The binder covers a helical surface of a MarR-family transcriptional regulator from Sphingomonadaceae. One part of this surface is rich in aromatic side chains, and the neighboring helices mix nonpolar patches with arginines and acidic residues.

Target sequence: MRNSAELLYGQDGPDQRASDVYRALPVKLHQTREAFANAFRPIFLQYDLTDPQWRVLRILGAVEEIDTAALAKRSLLLGPSLSRILRDLHERSLISRRTSEDDARRFFHAITAEGRSLIDKITPRFTPLYERIAEQMGEDEIATLNGLLDKVAAIVSAAGD

Starting binder, a 63-residue minibinder: MRRFRVRRFKEGDRVVYVVRRLDSDEVIDEERIHVLEDGSAYFYVDDDLYHINPRIRVFFIGF

All structures here are models, and every verdict on binding comes from computation rather than measurement.

At the start, the binder meets the target mainly through strands 3 to 6 and the adjoining loops. Its last residue, Phe63, sits among the target's Arg33, Phe36, Ala37, Phe40 and Phe44, while its Leu36 and Tyr42 lie against the helix carrying the target's Asp120. Each step mutates the best design so far and is compared with it.

## Step 1: Phe60Leu

Phe60Leu, in binder strand 6, is predicted to increase binding. Phe60 makes a backbone hydrogen bond to the target's Tyr130, whereas Leu60 only grazes that residue. New contacts appear nearby, between binder Asn53 and target Thr127, binder Phe59 and target Glu131, and binder Phe63 and target Phe126. The smaller side chain may let this end of the binder settle differently, but its own contacts do not explain the gain. Leu60 is carried forward.

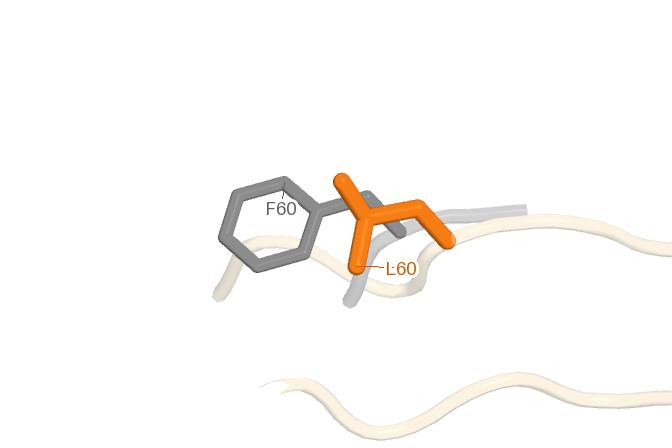
Phe60Leu, with the old side chain in gray and the new one in orange; target residues, blue in these close-ups, are too distant to appear here. The close-ups each come from a single predicted structure, whose polar contacts are dashed; the text counts only contacts that most of the models share.

## Step 2: Asp47Met

The Asp47Met variant's modelled grip on the target is about the same as before. In its binder loop, Asp47 forms a salt bridge with the target's Arg74 and a backbone hydrogen bond to Arg58. Methionine gives up both and lies against the target's Ile59, Ala62, Val63 and Arg74.

Elsewhere, binder Arg55 gains a salt bridge to target Glu135, while binder Leu49, His51 and Asn53 lose interactions with target Thr123 or Thr127. Nonpolar contact seems to make up for the lost charge pairing, though these other shifts blur the comparison. Asp47 stays.

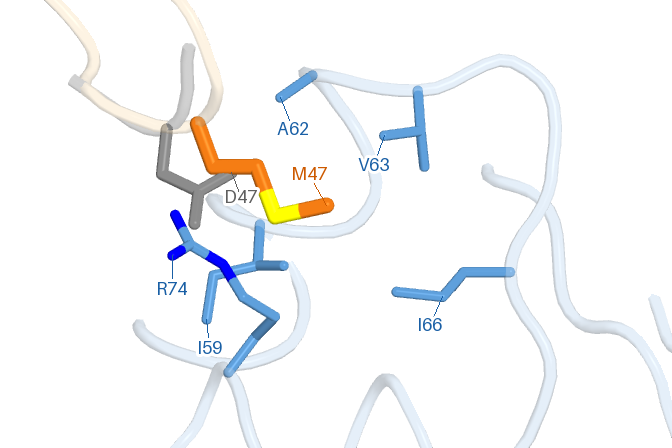
Asp47Met beside the target's Ile59, Ala62, Val63, Ile66 and Arg74.

## Step 3: Lys10Arg

With Lys10Arg, affinity will probably stay put. The position is in binder strand 1, and neither side chain makes a lasting contact with the target. Exchanging one long, positive residue for another away from the interface offers little to gain or lose. Lys10 is retained.

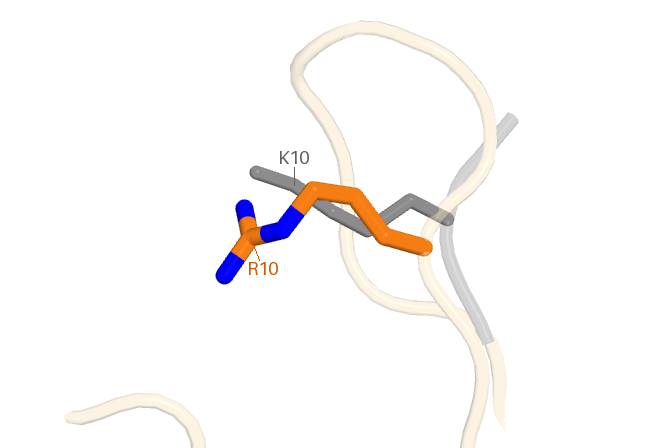
Lys10Arg, with no target residue near enough to be drawn.

## Step 4: Tyr42Glu

Tyr42Glu against the best design so far gives a large predicted advantage to the existing design. Tyr42, in binder strand 4, rests against the target's Ile119, Asp120 and Thr123 and hydrogen bonds to Asp120. The glutamate variant cannot be placed reliably on the target, so its contacts are unknown.

A likely explanation is that glutamate removes both the ring's broad surface and the hydroxyl donor, and brings a negative charge close to the target's aspartate. Tyr42 is kept.

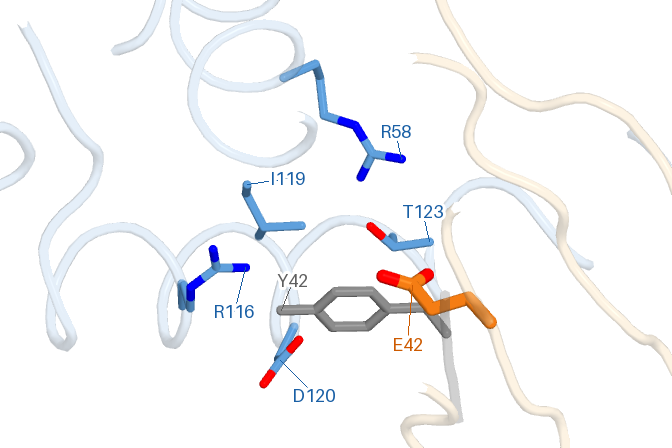
Tyr42Glu with the target's Arg58, Arg116, Ile119, Asp120 and Thr123.

## Step 5: Leu36Met and Ile61Tyr

As a result of Leu36Met and Ile61Tyr together, computed affinity falls sharply. Leu36, in binder strand 3, contacts the target's Asp120 and Pro124. Ile61, in the binder's terminal loop, contacts the target's Thr123 and Phe126 and makes a backbone hydrogen bond to Tyr130.

The model finds no dependable binding arrangement for the double mutant. Both mutations replace a compact, branched side chain with a longer one, which could disturb a close fit, but their effects cannot be separated. Neither is adopted.

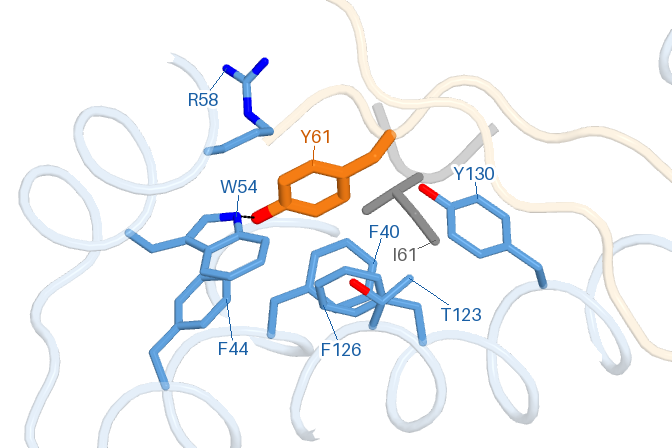
Ile61Tyr among the target's Phe40, Phe44, Trp54, Arg58, Thr123, Phe126 and Tyr130.

## Step 6: Tyr44Asn

Tyr44Asn on the binder takes predicted binding down. From strand 4, Tyr44 lies across the target's Arg58, Gly61 and Ala62 and hydrogen bonds to the backbone of Arg58. Asparagine retains only the Ala62 contact. Binder Leu49 also loses touch with target Trp54 and Thr123, as does binder Asn53 with target Thr127.

Glycine and alanine leave a helix surface fairly flat, which suits an aromatic ring. Asparagine is probably too short to cover this patch or reach the same backbone partner. Tyr44 remains.

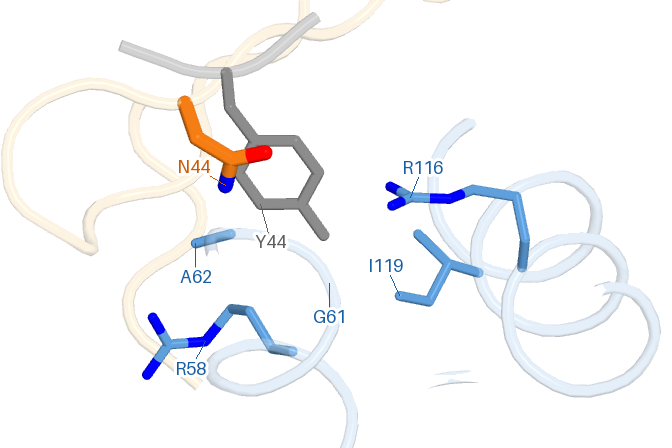
Tyr44Asn near the target's Arg58, Gly61, Ala62, Arg116 and Ile119.

## Step 7: Pro54Lys

For Pro54Lys, the predicted change in binding is an increase. Neither residue at this binder loop position holds a steady contact with the target, so the contacts do not account for the result. Removing proline may let the loop between strands 5 and 6 relax, or the positive charge may suit the target's acidic Glu131 and Glu135 from a distance. Both ideas are conjecture. Lys54 joins Leu60 in the best design so far.

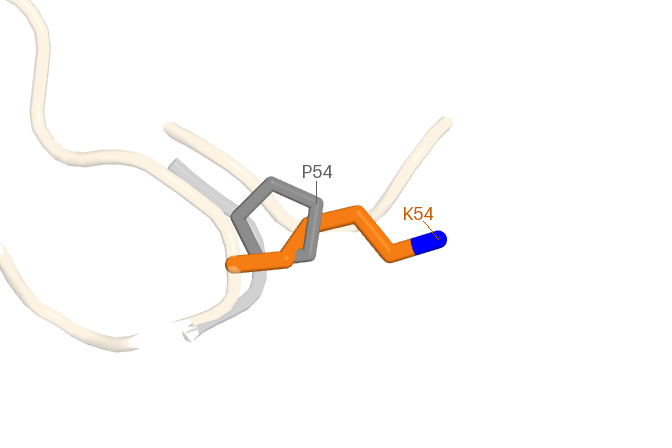
Pro54Lys, with no target residue within drawing range.

## Step 8: Leu60Phe

The Leu60Phe variant is expected to hold the target no more tightly or loosely than before. This restores the original strand 6 residue, now with Lys54 present in the binder. Leucine and phenylalanine both just brush the target's Tyr130.

The benefit seen in step 1 therefore seems to depend on the surrounding sequence, and is weak evidence that the target prefers leucine here. Leu60 stays in place.

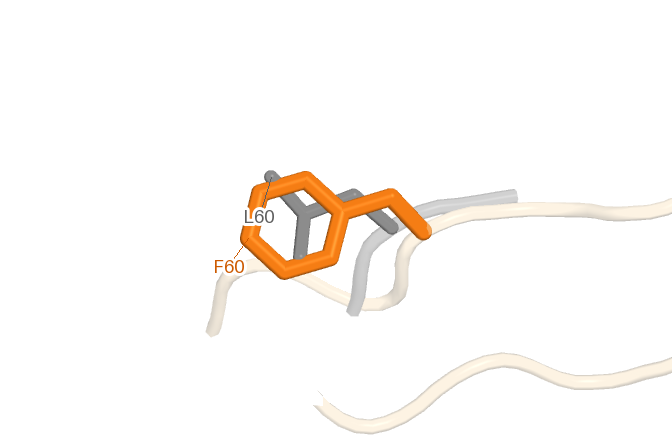
Leu60Phe, with no target residue close enough to show.

## Step 9: Leu36Tyr

With Leu36Tyr, affinity will probably decrease a great deal. Binder Leu36 fits against the target's Asp120 and Pro124, and with tyrosine in its place the complex can no longer be modelled with confidence.

This mutation stands alone, so it shows that position 36 is itself sensitive. The space against the helix may suit a compact aliphatic group and leave too little room for a long, rigid ring. That would be consistent with step 5, although it does not establish that methionine caused the loss there. Leu36 is kept.

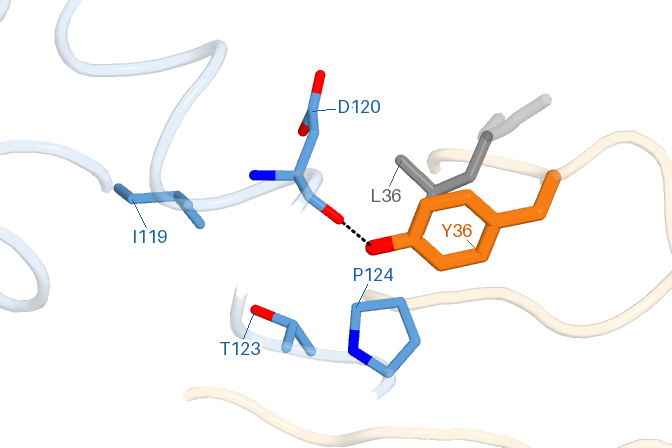
Leu36Tyr facing the target's Ile119, Asp120, Thr123 and Pro124.

## Step 10: Ile61Arg

Between Ile61Arg and the best design so far, the computed advantage lies heavily with the latter. Binder Ile61 contacts the target's Thr123 and Phe126. Arginine reaches Phe126 and Tyr130 and hydrogen bonds to the backbone of Thr123, and binder Gly62 gains a backbone hydrogen bond to target Arg58.

However, binder Leu49 loses its contacts with target Trp54 and Thr123, and binder His51 loses target Pro124. A long, charged side chain in these largely nonpolar surroundings probably costs desolvation energy and unsettles strand 5, outweighing the added hydrogen bonds. The tyrosine in step 5 is also larger and more polar than isoleucine. Ile61 is retained.

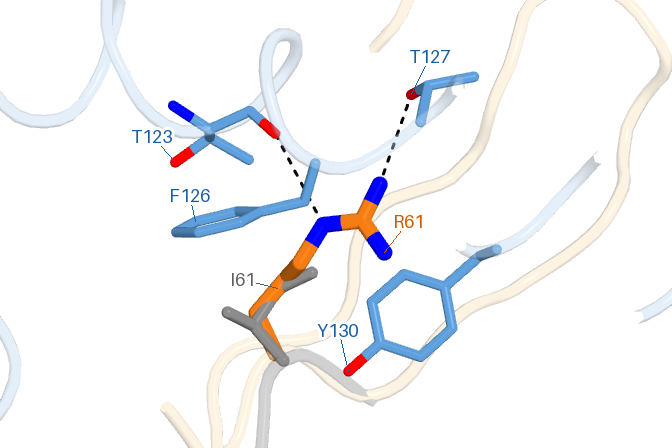
Ile61Arg against the target's Thr123, Phe126, Thr127 and Tyr130.

## Step 11: Leu36Arg and Asn53Leu

Leu36Arg combined with Asn53Leu causes a large drop in predicted affinity. Beforehand, binder Leu36 touches the target's Asp120 and Pro124, and Asn53 in binder strand 5 hydrogen bonds to the target's Glu131. The variant's position on the target is too uncertain to assign contacts.

Arginine might in principle pair with Asp120, but it is another long replacement at a site that seems to prefer leucine's shape. Leucine at 53 cannot make the side-chain hydrogen bond. Either mutation could contribute, and both are dropped.

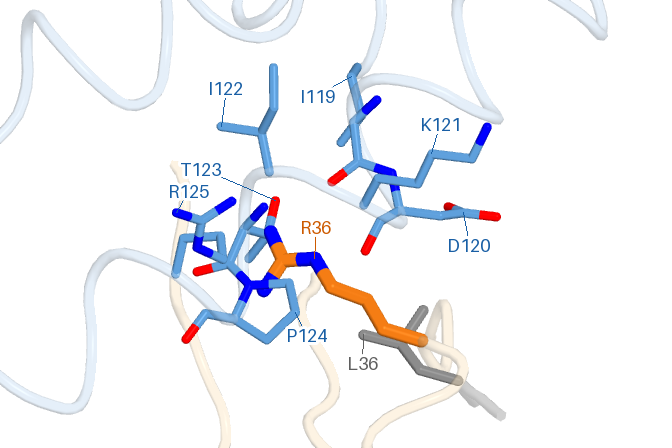
Leu36Arg, laid onto the earlier design's pose, beside the target's helix from Ile119 to Arg125.

## Step 12: His34Asn

His34Asn leaves modelled binding essentially flat. His34, in binder strand 3, leans on the target's Arg116, while the smaller asparagine has no persistent partner. This contact apparently contributes little, as is common for one involving a flexible arginine at the rim of an interface. His34 stays.

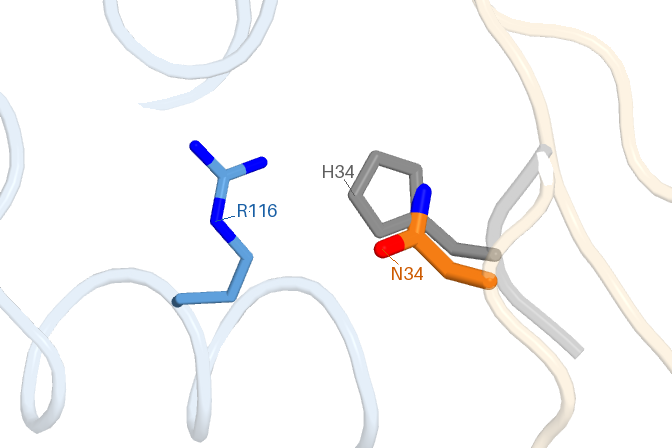
His34Asn next to the target's Arg116.

## Step 13: Phe63Tyr

For Phe63Tyr, the prediction is no appreciable change in binding. At the binder's C-terminus, both rings sit among the target's Arg33, Phe36, Ala37, Phe40, Phe44 and Phe126, and both residues make backbone hydrogen bonds to Trp54 and Arg58.

Tyrosine adds a hydrogen bond to the target's Asp51. Its value may be offset by the cost of taking the hydroxyl out of water. The pocket accommodates either ring, and Phe63 is retained.

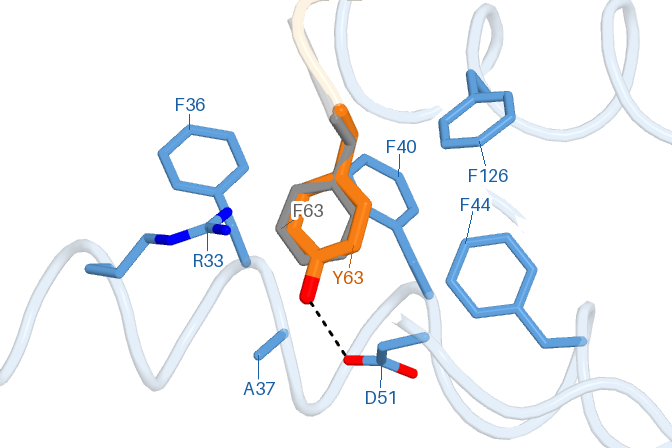
Phe63Tyr surrounded by the target's Arg33, Phe36, Ala37, Phe40, Phe44, Asp51 and Phe126.

## Step 14: Asn53Thr and Ile56Leu

The variant with Asn53Thr and Ile56Leu has a tighter predicted grip on the target. Binder Asn53 hydrogen bonds to the target's Glu131, whereas threonine only skims Thr127 and Glu131. Position 56, in binder strand 6, has no steady target contact as either isoleucine or leucine.

The contacts do not explain the gain. Threonine favors strand structure, and leucine could adjust the binder's internal packing, but neither can be credited separately. The hydrogen bond to Glu131 is evidently dispensable in this combination, so its loss is a doubtful explanation for step 11. Both mutations are carried forward.

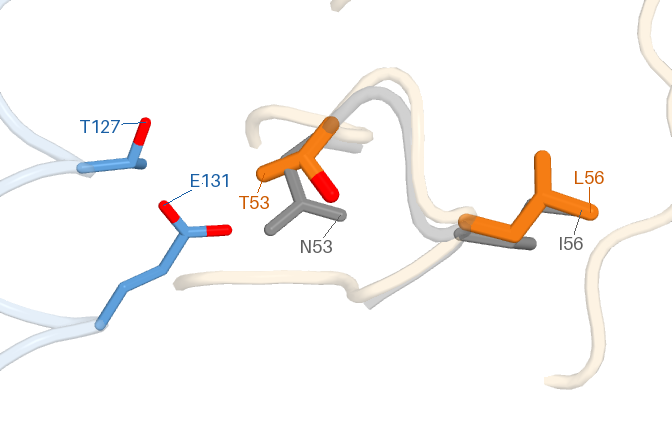
Asn53Thr and Ile56Leu, with the target's Thr127 and Glu131.

## Step 15: Asp46Glu

With Asp46Glu, affinity is expected to remain about where it is. In this binder loop, both acidic residues make only glancing contact with the target's Ala62, so the extra length finds no new partner. A salt bridge appears between binder Arg55 and target Glu135, as in step 2, again without a net predicted gain. Asp46 is kept.

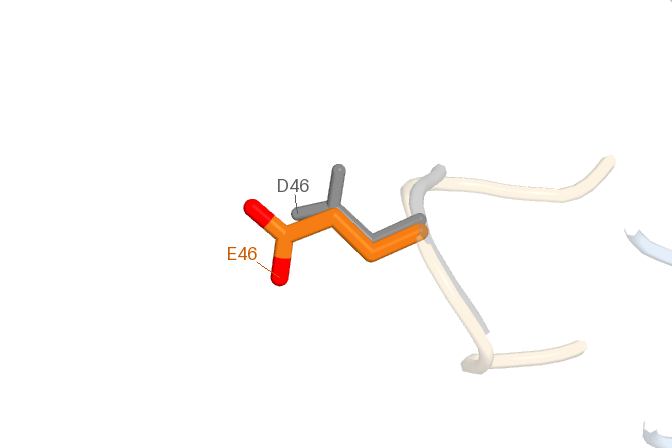
Asp46Glu, with no target residue near enough to appear.

## Step 16: Arg21Ile and Asp25Gly

Arg21Ile with Asp25Gly falls far behind the best design so far in predicted binding. Position 21 is in binder strand 2 and position 25 is in a loop, and neither holds a contact with the target before or after mutation.

The interface nevertheless shifts. Binder Arg55 and Arg57 gain salt bridges to target Glu131, while binder His34 loses target Arg116, and binder His51 and Phe59 lose their packing against target Thr127. Removing the charged side chains or adding a flexible glycine may disturb the binder's fold, but the cause is unresolved. Neither mutation is adopted.

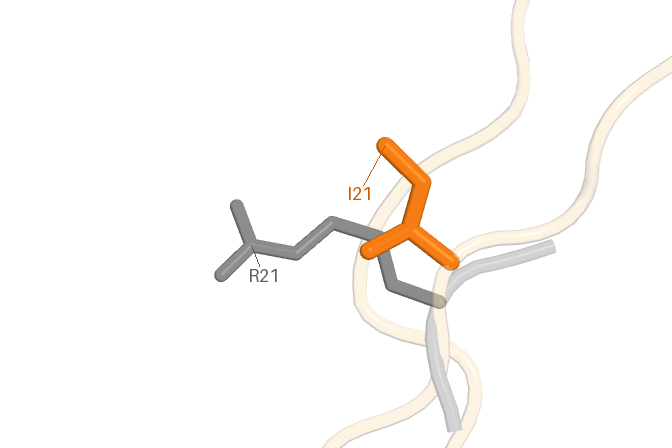
Arg21Ile, with no target residue close enough to be drawn.

## The resulting design

The best design overall comes from step 14 and carries Asn53Thr, Pro54Lys, Ile56Leu and Phe60Leu. It is predicted to bind far better than the start, with a confidently modelled interface.

Final sequence: MRRFRVRRFKEGDRVVYVVRRLDSDEVIDEERIHVLEDGSAYFYVDDDLYHITKRLRVFLIGF

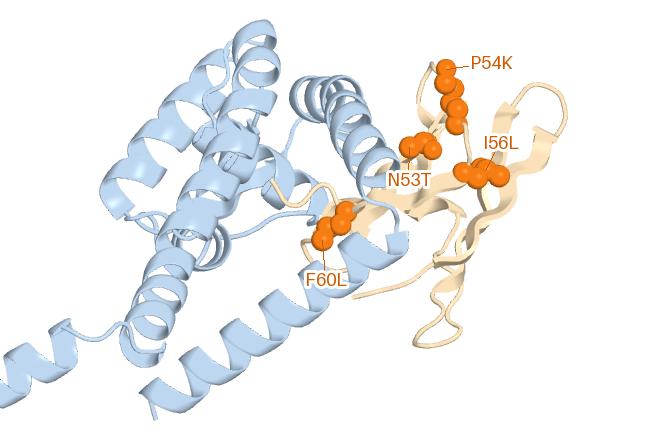
The whole final complex, with the target in pale blue, the binder in pale orange and the side chains that differ from the start as orange spheres.

## What this target wants

The predictions favor a compact aliphatic residue at binder position 36, against the target's Asp120 and Pro124, and another at 61, against Thr123 and Phe126. They favor tyrosine at 42, covering the target's Ile119 and Thr123 and bonding to Asp120, and at 44, spanning Arg58, Gly61 and Ala62. Phenylalanine and tyrosine serve about equally at 63 in the aromatic pocket. Binder Leu49, His51 and Phe59 also line the interface, but no replacements are tested there.

Binder position 34 accepts histidine or asparagine, and 47 accepts aspartate or methionine. The predicted gains come from positions 53, 54, 56 and 60, where the new residues touch the target lightly or not at all, suggesting that they work through the shape of the segment supporting the interface.

The predictions argue against long or bulky replacements at binder positions 36 and 61, an acid at 42, a short polar residue at 44, and the combination of Arg21Ile and Asp25Gly. Added hydrogen bonds and salt bridges do not by themselves raise predicted affinity in these steps, so preserving the close nonpolar fit comes first.